Nanobody design against a Syntrophales methyltransferase

The target is methylated-DNA--[protein]-cysteine S-methyltransferase from Syntrophales, possibly a single domain of it: MKIHSGDEAMYYQLIGAAERKLGVVWCSAGDDFLLERIYLPRGQAQLAAKIRKEFPRVNMTERKIPGDTARKIEKIFNGSKVEFDLSLFNWDNLQKFAVQVLREAYKIPRGKVISYSGLAYKSGSPKAARAVGTVMAKNPFPLIIPCHRVVRSDGSLGGFGGGAAMKQEMLSSEGVFADTSGHIPEKYFWK

The starting binder is a nanobody, numbered sequentially along its chain: QVQLVESGGGLVRPGGSLRLSCAASGSVSGINNMGWYRQAPGKQRELVARIIGYGTIEYADSVKGRFTISRDNAKNAVYLQMNSLKPEDTAVYYCNAIREDDEPEEYWGQGTQVTVSS

Backbone model:
Amino acid sequence: MKIHSGDEAMYYQLIGAAERKLGVVWCSAGDDFLLERIYLPRGQAQLAAKIRKEFPRVNMTERKIPGDTARKIEKIFNGSKVEFDLSLFNWDNLQKFAVQVLREAYKIPRGKVISYSGLAYKSGSPKAARAVGTVMAKNPFPLIIPCHRVVRSDGSLGGFGGGAAMKQEMLSSEGVFADTSGHIPEKYFWK
Amino acid sequence: QVQLVESGGGLVRPGGSLRLSCAASGSVSGINNMGWYRQAPGKQRELVARIIGYGTIEYADSVKGRFTISRDNAKNAVYLQMNSLKPEDTAVYYCNAIREDDEPEEYWGQGTQVTVSS
């Protein structure tokens, strides 16, 4: 990375018209920008407080991300299938393994799920399911990189940064429905 | 391609409650933006409540705290629980659905009458 993260101007934007908003932390360097973190919807005050705690150097005044990136993120949250340019993410603070897992997770289609072991296989490390779980738990770009589509091989939901209720709501809005025992049926599994 | 069927309208006294239902049928893949609008005589149609995407909910200020929108994704249905009804809530209520893509398609129900009167 050409610019030391401690010297970069860092901003945040709250996205959406509703009471619960998405949050995005981003940094600028001249005419360029990178996304540092996406937060799943929360109340505005709670979200701003969480951002300031996790990014103490962030500018206290909200600032819009250049261009149409915020609009694209909002369209994705509202259910649109929008291609997202992953080069906008700041990958530099992530280990190579995590980057590979997150890039493969991006490919999981809407309406499908994959197991942690299946994602490990697609990521070139077929025995690394537990490490994939850690990458999913620490996913800095939820929503865009769809960690909600990663479940246990028996179809149980597993963990999720926004909580189990949100994971289930996101899957059901994509047409993925758990059975009466709370497990995702095999028909929804990708490949 | 998409048909919206509303039910639950009627006549109710002030302070009463009604529950509106709307189910989408047909080519429903990609519909996850549904809501309710209303139109009183001589007025423009206005948003009442909407549920979008992964669960973003919007309410008109005039109904906050009294109306609750919910949905059943498996049935492609949206519901509006209307409590503490006032004469000002009298209107035709329309179900609305949007297929989200780069060129969104918008669908409307035929409407159901809600009348709040003593």
């Amino acid at each position: 990375m050409k610019i030391h993260s401690g010297d970069e101007a860092m901003y945040y934007q709250l996205i959406g018209a509703a009471e619960r908003k998405l949050g995005v932390v981003w940094c600028s360097a001249g005419d360029d920008f990178l996304l540092e973190r996406i937060y799943l919807p929360r109340g505005q005050a709670q979200l701003a407080a969480k951002i300031r705690k996790e990014f103490p150097r962030v500018n206290m005044t909200e600032r819009k991300i250049p261009g149409d990136t915020a609009r694209k993120i909002e369209k994705i949250f509202n259910g649109s299938k929008v291609e997202f340019d992953l080069s906008l993410f700041n990958w530099d603070n992530l280990q190579k393994f995590a980057v590979q897992v997150l890039r493969e997770a991006y490919k999981i289609p809407r309406g499908k799920v994959i197991s942690y072991s299946g994602l490990a296989y697609k990521s070139g490390s077929p025995k690394a399911a537990r490490a994939v779980g850690t990458v999913m738990a620490k996913n800095p770009f939820p929503l865009i990189i769809p960690c909600h589509r990663v479940v246990r091989s028996d179809g149980s939901l597993g963990g999720f940064g926004g909580g189990a209720a949100m994971k289930q709501e996101m899957l059901s809005s994509e047409g993925v429905f758990a059975d009466t025992s709370g497990h995702i049926p095999e028909k929804y599994f990708w490949k | 391609q998409v048909q919206l069927v509303e039910s639950g309208g009627g006549l109710v006294r002030p302070g009463g409650s009604l529950r509106l239902s709307c189910a989408a049928s047909g080519s429903v893949s990609g519909i996850n933006n549904m809501g309710w609008y209303r139109q009183a005589p001589g007025k423009q149609r206005e948003l009442v409540a909407r549920i979008i995407g992964y669960g973003t909910i919007e309410y008109a200020d005039s109904v906050k705290g009294r109306f609750t929108i919910s949905r059943d994704n498996a049935k492609n249905a949206v519901y509006l629980q209307m409590n503490s009804l006032k004469p000002e809530d009298t209107a035709v209520y329309y179900c609305n659905a949007i297929r989200e893509d780069d060129e969104p398609e918008e669908y409307w129900g035929q409407g159901t009458q809600v009348t709040v009167s003593s």

All structures and binding outcomes here are computed predictions, not measurements.

1. What happens when Y54L and I57H are made in CDR2? The modelled interface deteriorates sharply from the start, which remains the reference. Binder Tyr54 rests against target Phe77, Leu143, Met170 and Glu174 and hydrogen-bonds to Arg110 and Glu174, while binder Ile57 only grazes the target. Leucine has neither ring nor hydroxyl, a likely cause, but the variant has no reliable pose to inspect.

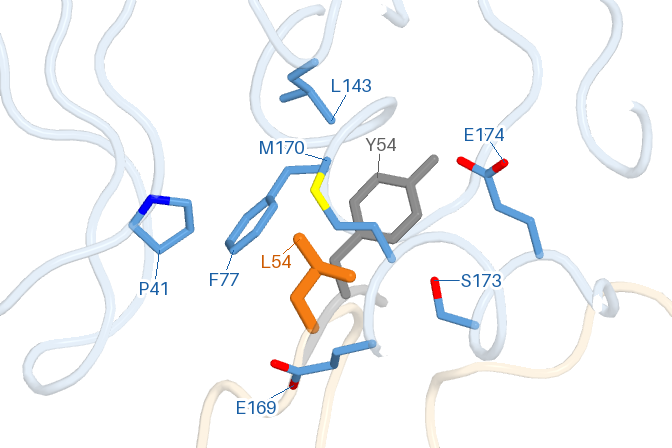
Y54L near target Phe77, Leu143, Met170 and Glu174, with the old side chain gray, the new one orange and target residues blue. These views use one predicted model apiece and draw its polar contacts as dashes; the description keeps to bonds found in a majority of the models.

2. How do G53I and Y54M fare with D101I in CDR3? They are predicted to be very harmful and are dropped. Binder Gly53 lies close to target Phe77, Asn78, Gly79 and Ser173, where isoleucine may not fit, and methionine cannot reproduce tyrosine's polar bonds. Binder Asp101 has no steady contact to lose. The model cannot place this variant with confidence.

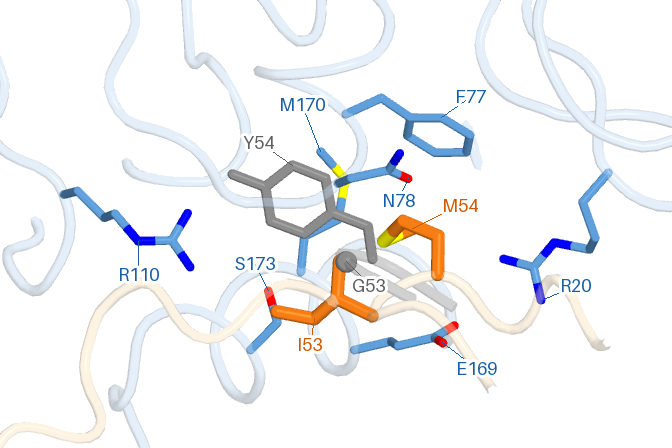
Y54M and G53I near target Phe77, Asn78, Arg110 and Met170.

3. What about Y54Q with E58L, both in CDR2? The pair is far inferior by the score, yields no dependable pose and is set aside. Glutamine can hydrogen-bond but lacks the broad face that binder Tyr54 offers target Phe77 and Met170. Binder Glu58 only brushes target Ala17 and Ala18, making the tyrosine the likelier loss.

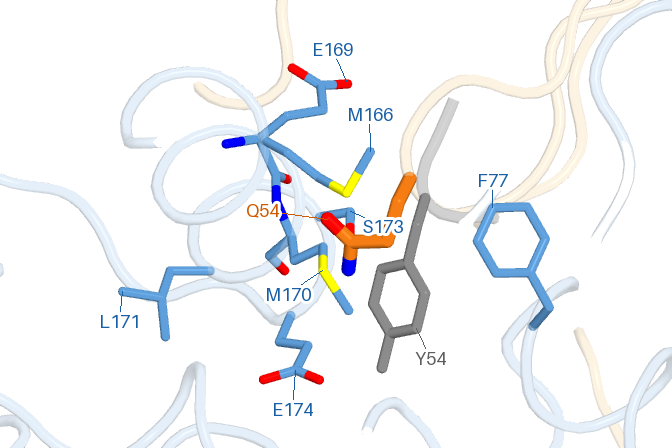
Y54Q laid onto the reference pose, near target Phe77, Met170 and Glu174.

4. Where does N33Q in CDR1 lead, together with E100D and D101V in CDR3? The modelled interface improves, and this design becomes the reference. Binder Asp100 keeps the hydrogen bond that Glu100 makes to target Ser80, using a shorter side chain of the same charge. Binder positions 33 and 101 have no steady contact before or after, so the contacts do not explain the gain.

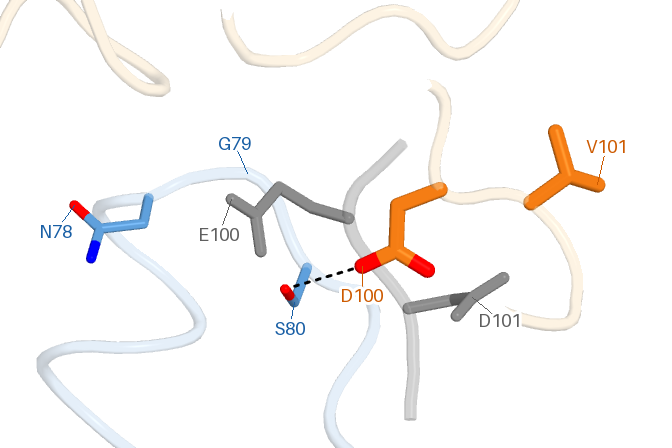
E100D and D101V near target Asn78, Gly79 and Ser80.

5. What comes of N32V in CDR1 plus Y54G? The edits are expected to hurt badly and are not kept. Glycine removes the whole side chain that nestles against target Phe77, Leu143 and Met170. Valine also takes away binder Asn32's polar group near target Asn78, Gly79 and Ser80, although that contact is faint. No trustworthy pose emerges.

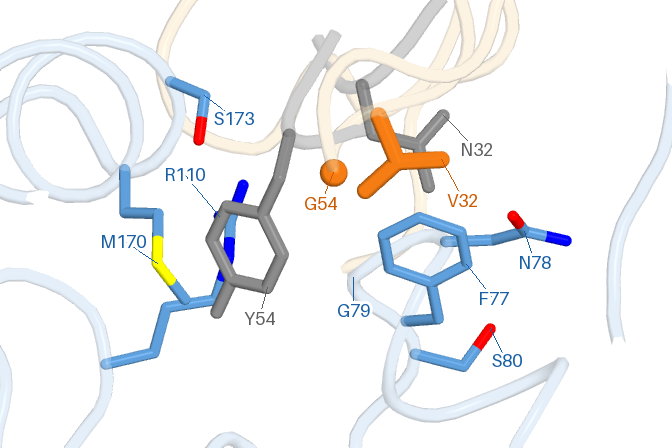
Y54G and N32V near target Phe77, Asn78, Ser80 and Met170.

6. How does the design respond to I52F and G53A in CDR2, with D100V? Its modelled interface deteriorates severely, leaving the reference unchanged. Binder Ile52 sits against target Asn78, and enlarging both it and Gly53 may crowd that spot. Valine cannot make binder Asp100's side-chain hydrogen bond to target Ser80. Without a credible pose, these explanations remain guesses.

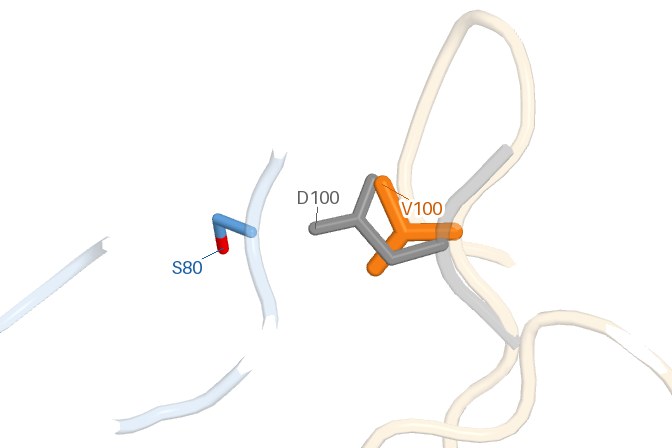
D100V laid onto the reference pose, near target Ser80.

7. What do I52K, Y54F and T56G do to CDR2? Together they are predicted to be highly harmful, and none is retained. Phenylalanine keeps binder Tyr54's ring but lacks the hydroxyl suited to target Arg110 and Glu174. Lysine puts a charge where binder Ile52 meets target Asn78, and glycine may loosen the loop where Thr56 skims the target. The pose is uncertain, and the hydroxyl cannot be singled out.

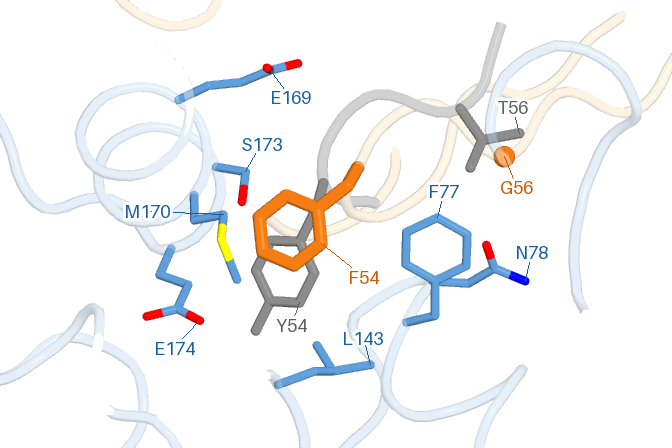
Y54F and T56G near target Phe77, Asn78, Met170 and Glu174.

8. How do N32D, Y54N and D100E compare with the reference? By the score they are much inferior, so it stands. Asparagine is probably too small and polar to cover binder Tyr54's hydrophobic patch, and Asp32 adds charge near target Asn78 to Ser80. Glu100 is a less likely culprit, since it bonds to target Ser80 in the starting binder. No reliable pose is found.

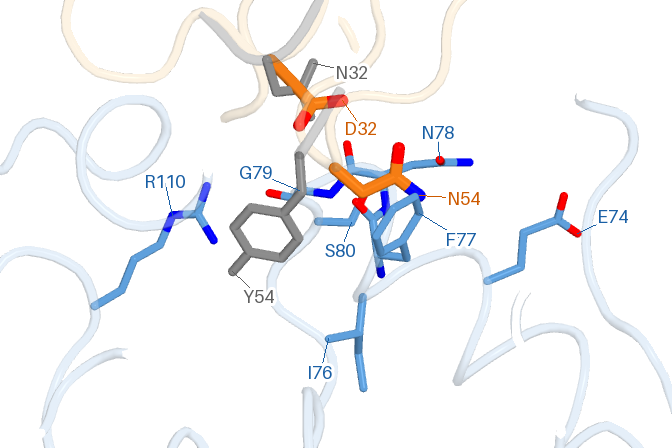
Y54N and N32D laid onto the reference pose, near target Phe77, Asn78 and Ser80.

9. What follows from S29F in CDR1, with I98V and V101D in CDR3? The set is predicted to be helpful and becomes the reference. Binder positions 29 and 101 previously have no steady contact. Now Phe29 lies against target Arg110 and Gly111, while Asp101 forms a salt bridge with Arg110 and a hydrogen bond to the Lys81 backbone. Binder position 98 stays out of contact. Elsewhere, binder Asp100 trades its side-chain bond with target Ser80 for a salt bridge with Lys75, and binder Asn32 bonds to Ser80. Binder Tyr54 gains contact with target Gly79 but loses its hydrogen bonds to Arg110 and the Phe77 backbone. Asp101 has no such partners in the starting design, so its new role probably depends on this rearrangement.

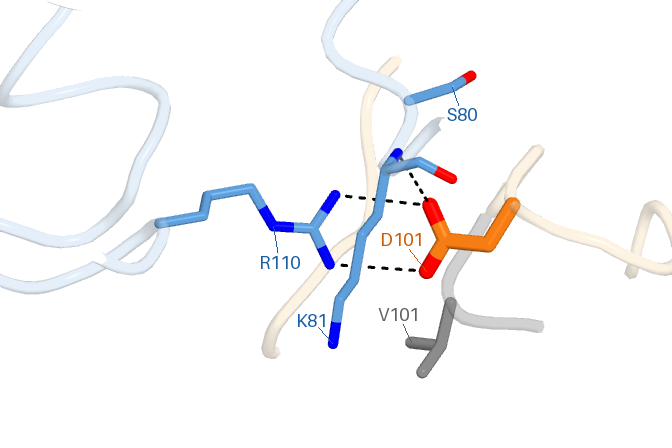
V101D near target Ser80, Lys81 and Arg110, with the old binder laid onto the new pose.

10. What is the effect of F29E, I52V and I57R? They are expected to hurt, and the reference holds. Although opposite in charge to target Arg110, binder Glu29 makes no steady contact, suggesting that the ring suits this spot better. Binder Asp101 loses its salt bridge to Arg110, which bonds to Tyr54 again. Binder Val52 still meets target Asn78, and Arg57 only just reaches target Glu169.

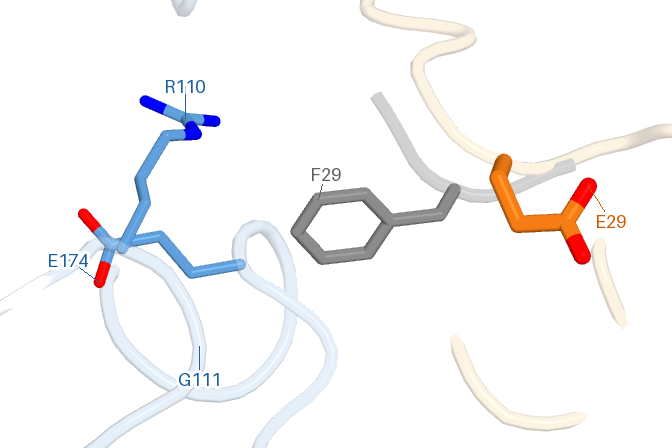
F29E near target Arg110, Gly111 and Glu174.

11. How does Q33R in CDR1 fare with P104I in CDR3? The result is superior by the score and is carried forward as the reference. Neither binder position touches the target steadily, before or after, so contacts offer no explanation. Replacing proline might change how CDR3 bends, but neither edit is tested alone.

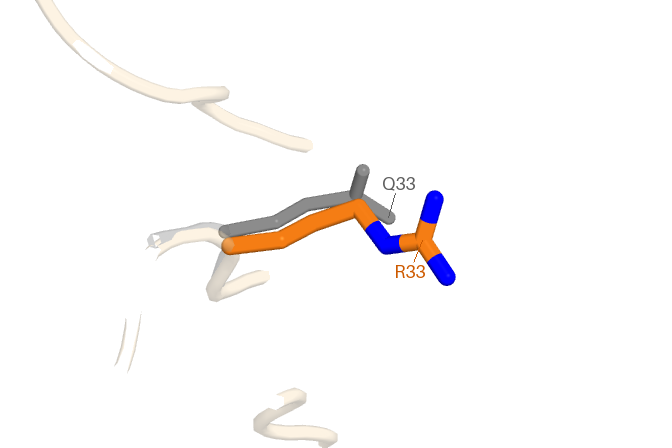
Q33R, with no target residue close enough to be drawn.

12. What if F29Q, G53Y and Y54K are combined? The modelled interface deteriorates drastically, and the edits are discarded. Binder Phe29 gives up the ring that covers target Arg110, and a bulky Tyr53 may crowd target Phe77 to Gly79. Lysine at binder position 54 could in principle pair with target Glu174, but it brings charge to a largely hydrophobic patch. The model settles on no convincing pose.

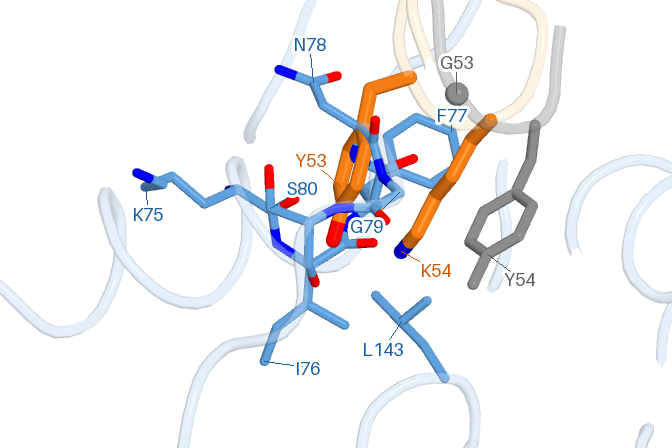
Y54K and G53Y laid onto the reference pose, near target Phe77, Asn78, Gly79 and Leu143.

13. What do F29G, D100Q and D101K bring? They are predicted to be very harmful, so the reference stays. Binder Gly29 and Lys101 make no steady contact, and Gln100 merely grazes target Ser80. The salt bridges to target Lys75 and Arg110 vanish, as expected when acids become neutral or positive. Binder Asn32 also loses its hydrogen bonds to target Ser80 and the Asn78 backbone. Binder Tyr54 regains its bonds to target Phe77 and Arg110, and Thr56 bonds to Asn78, apparently without making up the loss.

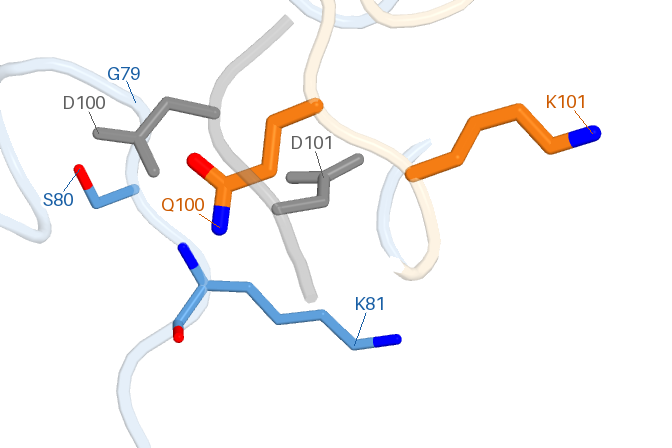
D101K and D100Q near target Gly79, Ser80 and Lys81, with the old binder laid onto the new pose.

14. How does the binder take Y54V with D100I? The pair is expected to hurt greatly and is left behind. Valine is probably too short to span target Phe77, Leu143 and Met170 as binder Tyr54 does, and it cannot hydrogen-bond to Glu174. Isoleucine removes the charge that pairs binder Asp100 with target Lys75. The variant cannot be placed reliably.

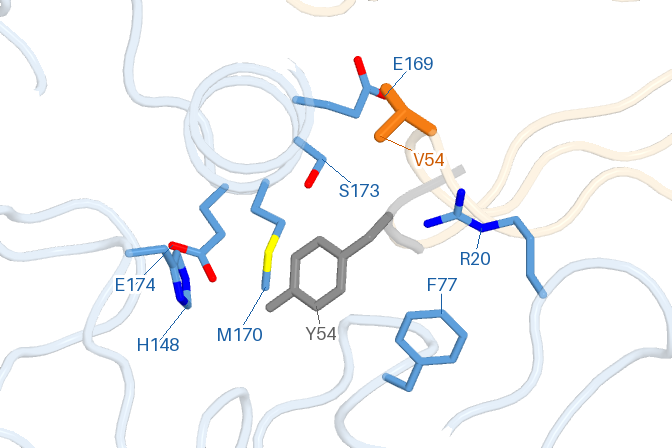
Y54V laid onto the reference pose, near target Phe77, Met170 and Glu174.

15. What about N32T alongside Y54D? This variant is far inferior by the score, lacks a dependable pose and is not adopted. Aspartate at binder position 54 would face hydrophobic residues and the like charge of target Glu174. Threonine is polar, but it may not reach target Ser80 and the Asn78 backbone as binder Asn32 does.

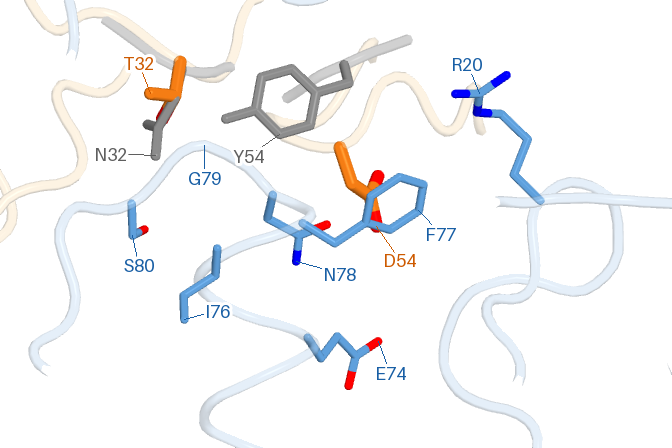
Y54D and N32T laid onto the reference pose, near target Phe77, Asn78 and Ser80.

16. Where do F29E, N32H and I52S take the design? The modelled interface deteriorates steeply, and the reference is kept. Binder Phe29's ring is gone from beside target Arg110, histidine may fit poorly into Asn32's hydrogen bonds, and serine offers target Asn78 less surface than Ile52. No credible pose results, even though binder Tyr54 is retained.

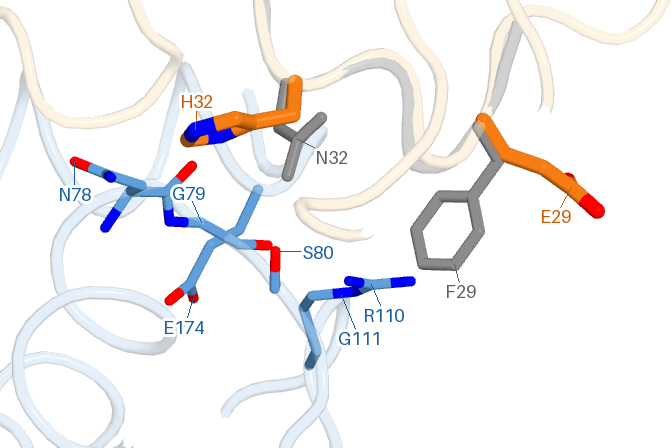
N32H and F29E laid onto the reference pose, near target Asn78, Ser80 and Arg110.

17. What happens with N32K and T56W? They are predicted to be strongly harmful and are not carried forward. Binder Lys32 still touches target Gly79 but loses asparagine's hydrogen bonds and sits near the positive Arg110, which may repel it. Binder Trp56 lies against target Phe77, which threonine only brushes, yet binder Phe29 loses its hold on Arg110 and Gly111. Binder Tyr54 gives up a backbone bond to target Arg20 and bonds to Arg110 again.

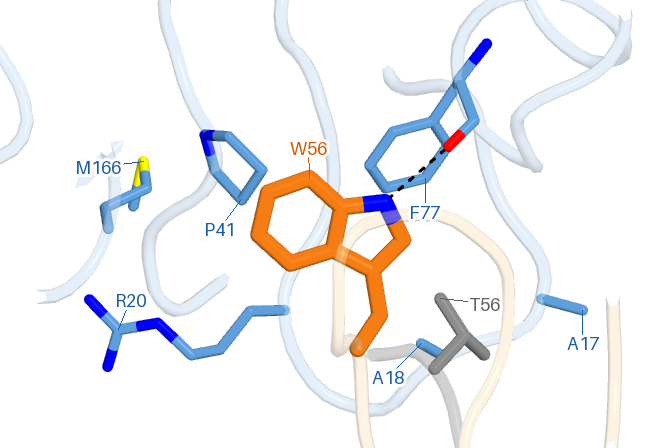
T56W near target Ala17, Arg20, Phe77 and Met166.

The best design comes from step 11 and differs from the start by S29F, N33R, I98V, E100D and P104I. It is far superior to the start by the score, and its predicted interface is moderately confident.

Its sequence is: QVQLVESGGGLVRPGGSLRLSCAASGSVFGINRMGWYRQAPGKQRELVARIIGYGTIEYADSVKGRFTISRDNAKNAVYLQMNSLKPEDTAVYYCNAVRDDDEIEEYWGQGTQVTVSS

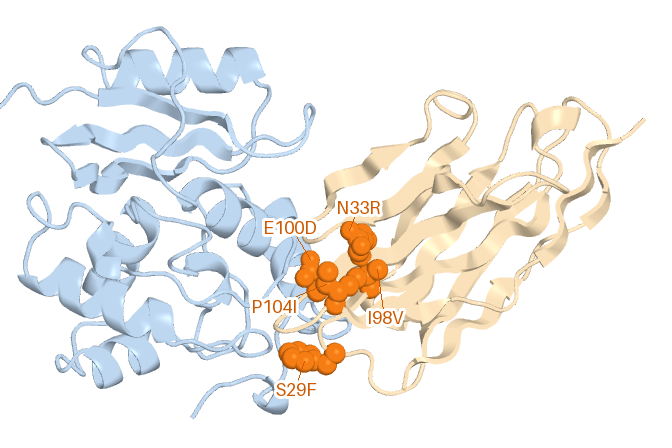
The whole final complex, with the target pale blue, the binder pale orange and side chains that differ from the start as orange spheres.

What does this target want from a binder? The predictions favor tyrosine at binder position 54, with its ring against target Phe77, Leu143 and Met170 and its hydroxyl available to Glu174. Every variant replacing it loses a reliable pose, though each carries other edits too. Beside it, they favor keeping binder Gly53 and an aliphatic Ile52 against target Asn78.

In CDR1, they favor an aromatic Phe29 over target Arg110 and Gly111, and a neutral, polar Asn32 bonding to target Ser80 and the Asn78 backbone. In CDR3, they favor acids at binder positions 100 and 101, facing target Lys75 and Arg110. The binder's framework, never edited here, also contributes: Arg71 pairs with target Glu169, Asn73 bonds to Ser172, and both Asn73 and Ala74 rest on Phe177.

The predictions argue against bulk at binder position 53, positive charge at 32 or 101, and removing the ring at 29 or the acid at 100. These are inferences from combined edits, since no step changes one residue alone.